Designing a minibinder for a bacterial VRR-NUC domain-containing protein

Target, a VRR-NUC domain-containing protein: MSRNRDKGTAWETAIVGYLRTAGATQTERRALAGNLDRGDIAGIPGLVIEAKNEKTITLSAYVTEAEQERVNDGARIGLAWVKRRGKTSPGDAYVVMTGDNLIRLLADAGYIQSEAARG

Starting binder: NRIVQALQRLQVSLARLASRLSDRVERLGRESGDPERASRIVDRIEAINDRLLEAIYRIVERIERALQ

Structure prediction before any mutation:
Amino acid sequence: MSRNRDKGTAWETAIVGYLRTAGATQTERRALAGNLDRGDIAGIPGLVIEAKNEKTITLSAYVTEAEQERVNDGARIGLAWVKRRGKTSPGDAYVVMTGDNLIRLLADAGYIQSEAARG
Amino acid sequence: NRIVQALQRLQVSLARLASRLSDRVERLGRESGDPERASRIVDRIEAINDRLLEAIYRIVERIERALQ
């Protein structure tokens, strides 16, 4: 089994455990299904999470992949959860999304009121 | 299930501990002038944490499957 594959799997596991502890109790690693990529983490409806644990961090590629996976899944939010070297807790890691995704989250949480949400 | 919740809290706590230990090791490496050795030690800490996380995940899966 590849060492790189093992590192990616462990990062997914870390994120699952973190989310379950935070209250998302149905979170699990996504099983392979079909040929469309819908993110690495399942069990949170409307949210696509791409887990990235690579030695080179490429923000533009990560947000592009997460957005495509969001569209593939029909999700409201798509993001990449990016491992930092030496920071093993997902709470200390980077989370990267487009600004549009952030606006949707802020509006859903009630920090802002969008014109579309008023309708 | 309380056992599953406890195992998941343990997983989170272990990850936080590993991160704090890695921070300390990196600081000591900078202060001692041997950051390459510190980096290798951090790699080992992360590898150990990865193995622990995977072991915990497998135990949780078995418990959840048995309770279905």

All structures here are models, and every gain or loss of binding is computed rather than measured.

1. Is S22L tolerated without loss of predicted affinity? Yes, and affinity even improves. Binder Ser22 lies against Gly86 in a target loop, and Leu22 does too, although a few other contacts with that loop disappear. Leucine favors helices and may better cover the surface that glycine leaves exposed. This candidate becomes the parent sequence, the one receiving the next substitution.

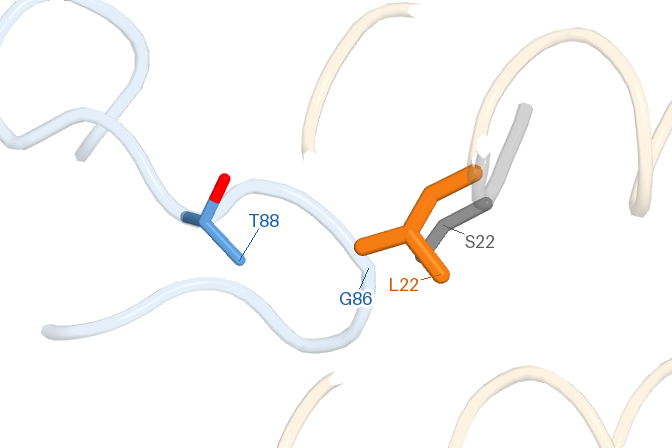
S22L near target Gly86 and Thr88, with the old side chain gray, the new one orange and target residues blue. Only one of the repeated predictions is pictured each time, with dashes for its possible hydrogen bonds; only those that persist from model to model count as bonds in the text.

2. Does E46Q reduce predicted binding? Yes, it does. Glu46, in the binder's second helix, forms a salt bridge with target Lys83 and a hydrogen bond to the Gly86 backbone. Gln46 hydrogen-bonds to both but lacks the charge, which probably matters beside this basic loop. Glu46 stays.

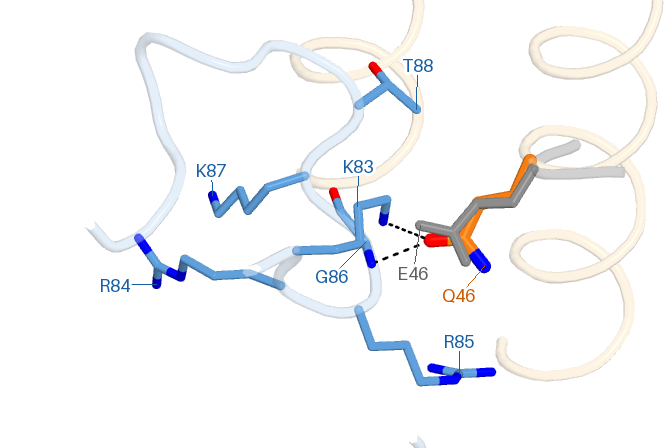
E46Q beside the target loop from Lys83 to Thr88.

3. Were the binder to carry S19D, how would it fare? Likely better than the parent sequence. Ser19, in the first helix, hydrogen-bonds to target Thr88 and Asp92. Asp19 nestles against target Lys87 and Thr88, bonding to the Thr88 side chain and the backbone of Thr88 and Ser89. Carboxylates accept hydrogen bonds well, which seems to outweigh repulsion from nearby Asp92. S19D is carried forward.

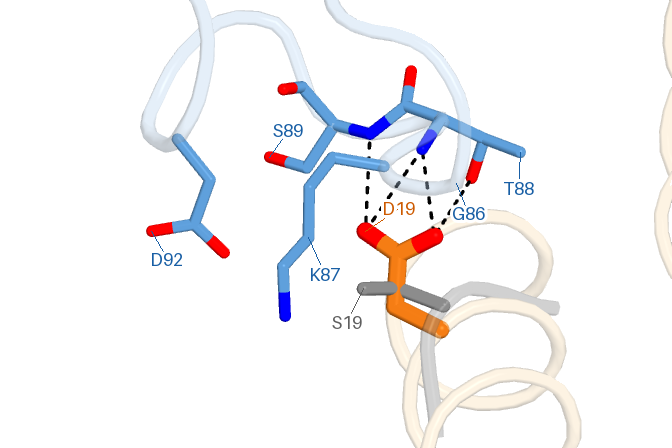
S19D with target Lys87, Thr88, Ser89 and Asp92.

4. With Q8N and L53V together, is predicted binding stronger or weaker? Stronger. Both side chains shrink: binder Asn8 keeps target Arg20 but loses Gly17, while Val53 keeps target Thr13 and Ala14 but loses Ala10. Binder Val12 now reaches target Tyr18, and binder Tyr57 bonds to the target's Arg29 backbone. The helices may settle differently, though neither substitution can be credited alone. Both are kept.

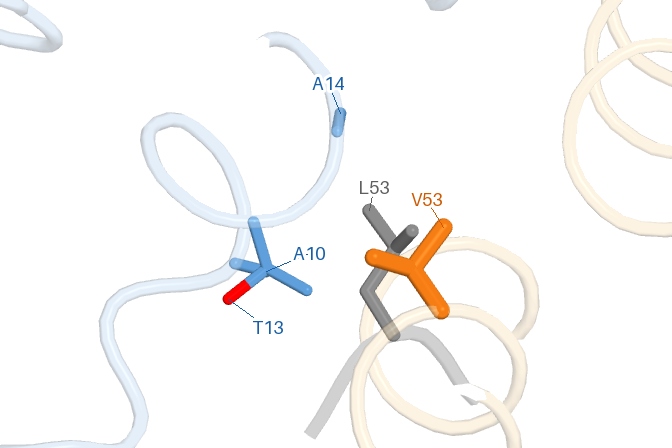
L53V facing target Ala10, Thr13 and Ala14.

5. What happens to predicted affinity when D43I and E64M are introduced? It falls. In the second helix, Asp43 and Glu64 form salt bridges with target Arg85 and Arg20, respectively. Neither nonpolar replacement holds a lasting contact, and binder Ser39 also loses its hydrogen bonds to Arg85. The lost charge pairs are the likely cost, and the parent sequence stands.

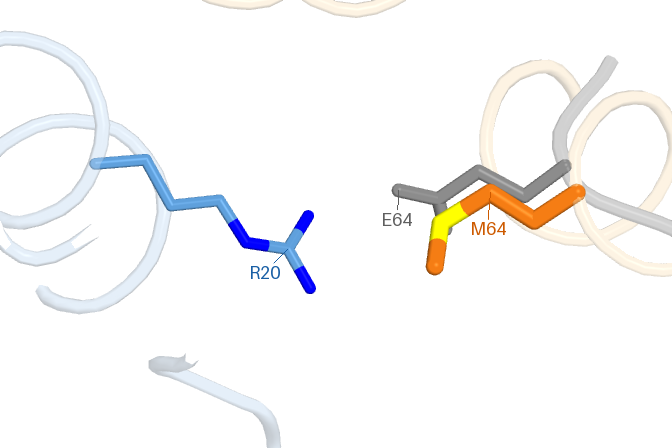
E64M near target Arg20.

6. Are V12Q and L22H tolerated without loss of predicted affinity? No, much of it is lost. Binder Gln12 touches target Tyr18 and Thr21 as valine did. His22 stays on target Gly86 and adds a hydrogen bond to Thr88, while the binder's Ala15 backbone loses its own bond to Thr88. Polar groups may be costly to bury at these sites, but the contacts hardly explain so large a drop. Neither is kept.

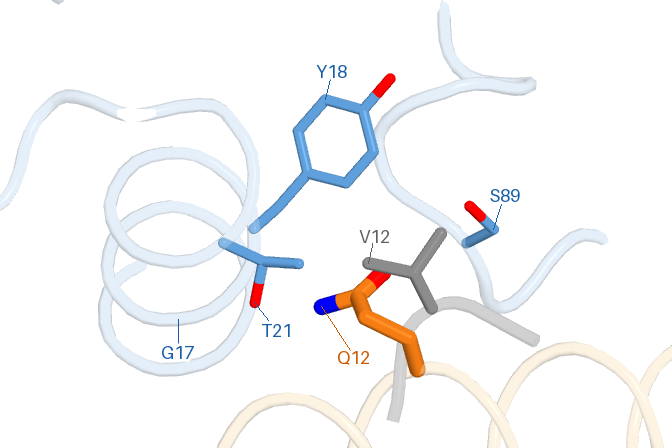
V12Q among target Gly17, Tyr18, Thr21 and Ser89.

7. Do V4Y and Q11V reduce predicted binding? Yes, sharply. In the parent sequence, Val4 only grazes target Arg20, and Gln11 hydrogen-bonds to the target's Ala14 backbone. The candidate cannot be placed reliably on the target, so its contacts are unknown. Tyrosine's bulk or valine's short, branched shape could be responsible. Both are dropped.

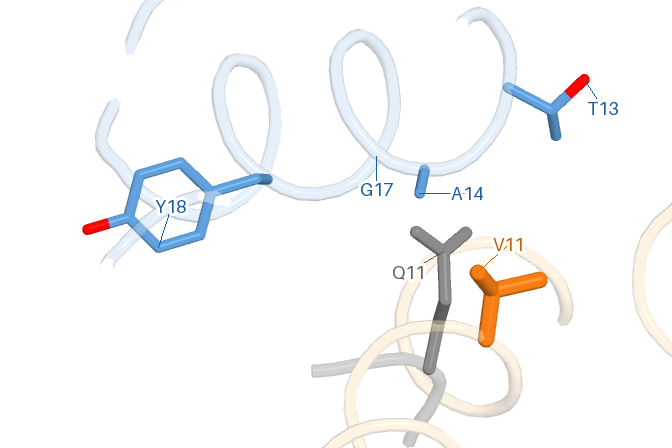
Q11V with target Thr13, Ala14, Gly17 and Tyr18.

8. How would a binder carrying N8Y and R16W fare? Likely better than the parent sequence. Binder Asn8 touches only target Arg20, whereas Tyr8 also covers Gly17, where a helix without a side chain leaves room for a ring. Binder position 16 makes no persistent contact before or after. Tyr8 is the more visible explanation, but it is not tested alone. Both are carried forward.

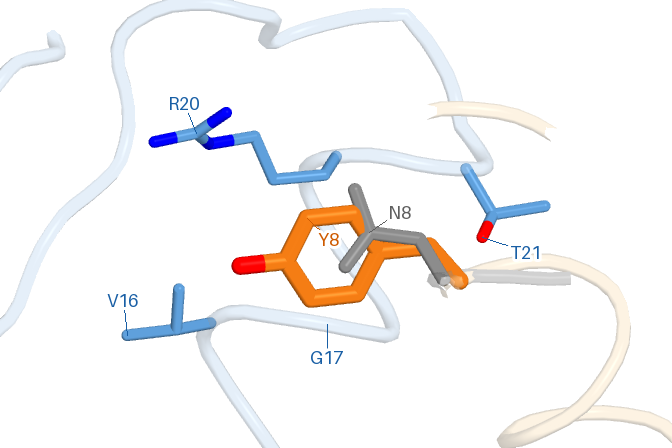
N8Y against target Val16, Gly17, Arg20 and Thr21.

9. Is the R9M and D43F candidate predicted to bind more strongly or more weakly? Much more weakly. Binder position 9 just brushes target Thr21 either way. Phe43 rests against target Arg85 but cannot form aspartate's salt bridge, and binder Ser39 again loses its bonds there. Binder Glu46 picks up a salt bridge to Arg85, apparently without compensating. The parent sequence is unchanged.

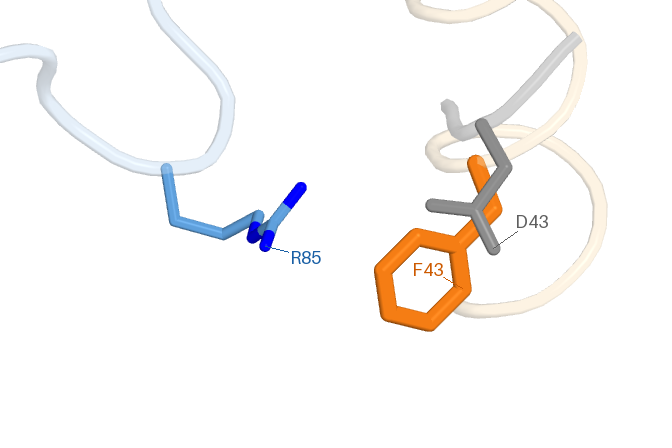
D43F beside target Arg85.

10. What happens to predicted affinity with Y8K and E54D? It falls steeply, and no trustworthy bound arrangement emerges. Binder Glu54 normally lies along target Thr9, Ala10 and Thr13, hydrogen-bonds to the latter two and pairs with Arg29. Aspartate may be too short for this, while Lys8 would replace a ring with a positive charge near target Arg20. Neither is adopted.

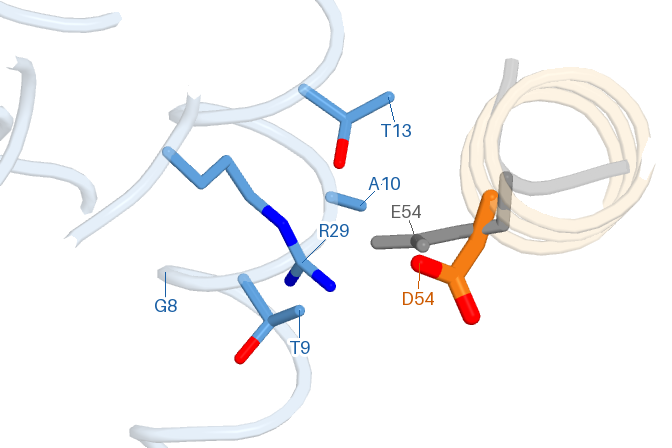
E54D with target Thr9, Ala10, Thr13 and Arg29.

11. Are N49K and V53A tolerated without loss of predicted affinity? No, the loss is large. In the parent sequence, Asn49 touches target Thr88, and Val53 sits against target Thr13 and Ala14. The candidate's placement is too uncertain to read contacts from. Alanine might leave a gap, and lysine might be unwelcome near the basic loop. Both are discarded.

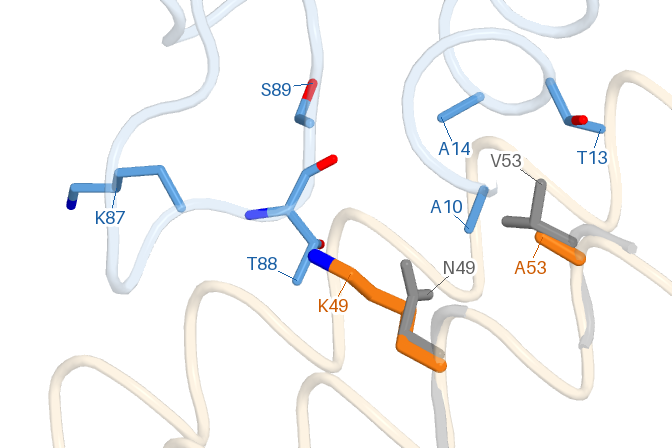
V53A and N49K laid onto the parent sequence's pose, with target Ala10, Thr13, Ala14 and Lys87 to Ser89.

12. Do Y8L and L22Q reduce predicted binding? Yes, they do. Binder Leu8 retains target Arg20 but uncovers Gly17. Gln22 stays on target Gly86 and bonds to Thr88, while binder Ala15 and Asp19 each give up a hydrogen bond to that threonine. As with histidine, a polar residue at 22 may compete with existing bonds. Tyr8 and Leu22 stay.

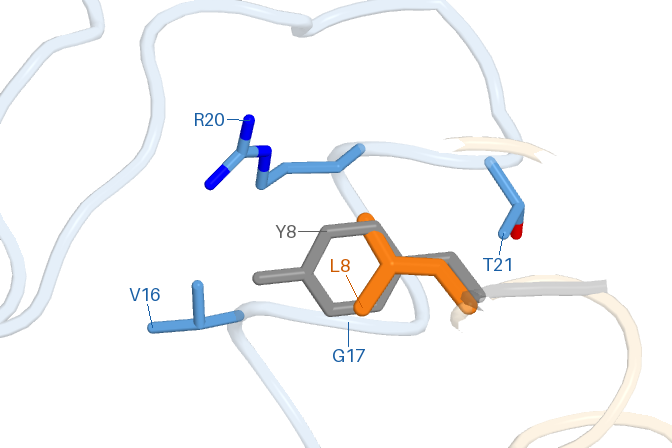
Y8L near target Val16, Gly17, Arg20 and Thr21.

13. Were the binder to carry D19H and L22H, how would it fare? Likely far worse than the parent sequence. Binder His19 bonds to target Asp92, replacing a like-charge encounter, but loses aspartate's bonds to the backbone of Thr88 and Ser89. His22 bonds to the target's Gly86 backbone and touches Thr88. Aspartate's grip on the loop may be worth more than these gains, though His22 could share the blame. Neither is kept.

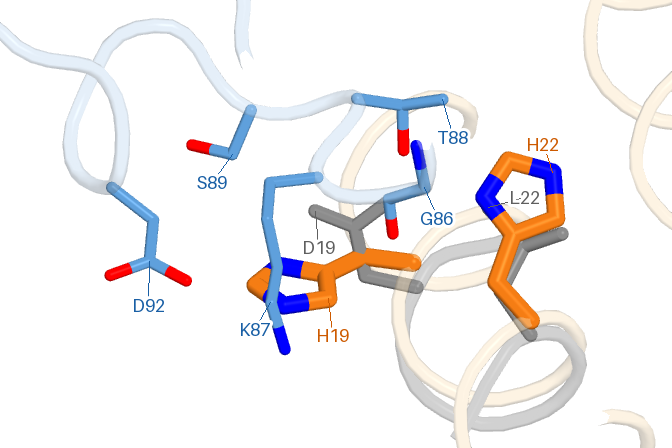
D19H and L22H along target Gly86 to Ser89 and Asp92.

14. With L22W and D43N, is predicted binding stronger or weaker? Far weaker, with no dependable model of the complex. Binder Trp22 may be too bulky for leucine's place on target Gly86, and Asn43 lacks the charge that pairs with target Arg85. Their effects cannot be separated, and the parent sequence stands.

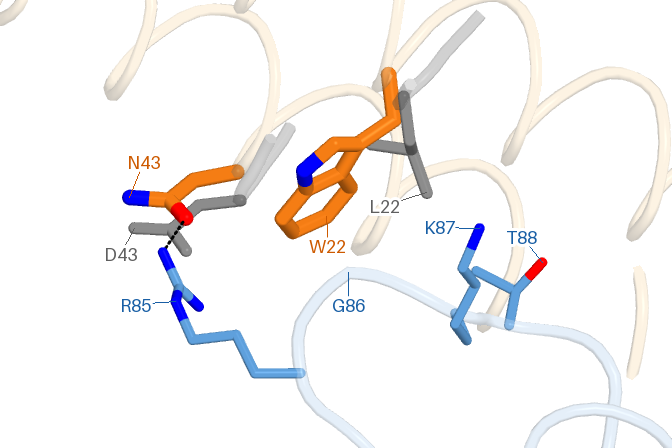
L22W and D43N around target Arg85 to Thr88.

15. What happens to predicted affinity when Q11M and E61Q are introduced? It rises. Binder Met11 exchanges glutamine's hydrogen bond to the target's Ala14 backbone for nonpolar contact with Thr13, and binder Tyr8 extends to target Val16. Binder position 61 has no lasting contact in either form. Flexible methionine may fit this helix surface well, though a contribution from Gln61 remains possible. Both are carried forward.

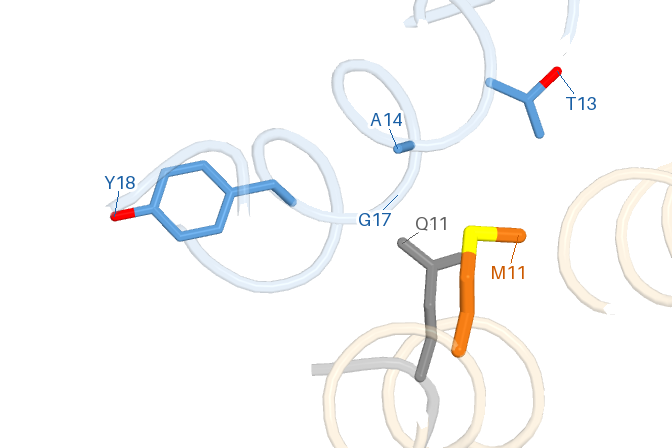
Q11M facing target Thr13, Ala14, Gly17 and Tyr18.

16. Are L22D and E64R tolerated without loss of predicted affinity? No, it drops greatly. Binder Asp22 still touches target Gly86 but puts a charge where leucine was, and the bond from binder Ala15 to target Thr88 disappears. Binder Arg64 gains a salt bridge with target Glu28 yet faces Arg20 with a like charge. Either change could be costly, and neither is kept.

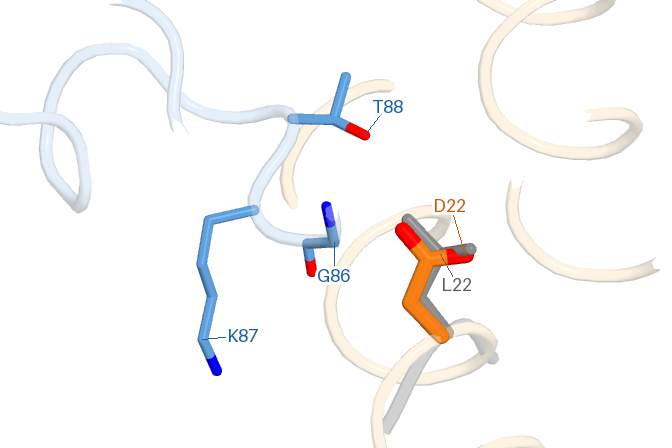
L22D beside target Gly86, Lys87 and Thr88.

The best design is candidate 15, which has a confidently modelled interface and is predicted to bind far better than the start. It carries Q8Y, Q11M, R16W, S19D, S22L, L53V and E61Q.

Final binder: NRIVQALYRLMVSLAWLADRLLDRVERLGRESGDPERASRIVDRIEAINDRLVEAIYRIVQRIERALQ

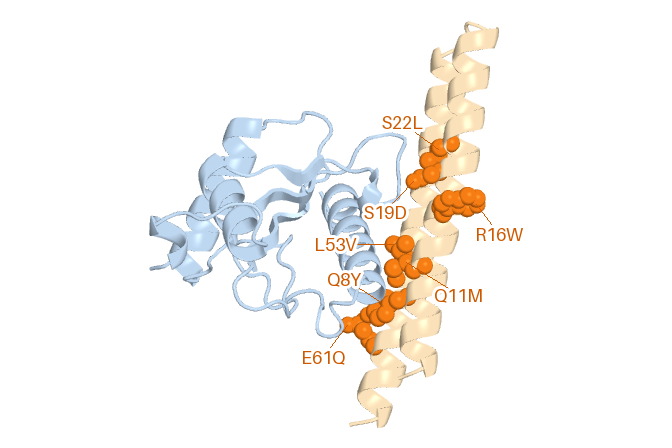
The final complex, with the target pale blue, the binder pale orange and side chains that differ from the start as orange spheres.

At the target's basic loop, the predictions favor acidic binder residues: Glu46 for Lys83, Asp43 for Arg85, and Asp19 for hydrogen bonds to Thr88 and Ser89. Binder Asp23 also pairs with target Lys87, though it is never varied. Over target Gly86, they favor a medium-sized nonpolar side chain, Leu22. The preferences at binder positions 19, 22 and 46 are the firmest, since each has a single substitution behind it.

Along the target helix from Thr9 to Thr21, the predictions favor an aromatic residue at binder position 8, flexible nonpolar methionine at 11, and valines at 12 and 53. Binder Glu54 and Glu64 supply long acidic side chains for target Arg29 and Arg20. The changes to avoid, judging mostly from paired substitutions, are removing or reversing the interface's negative charges, shortening Glu54, trimming Val53 to alanine, and putting polar or very bulky residues at position 22.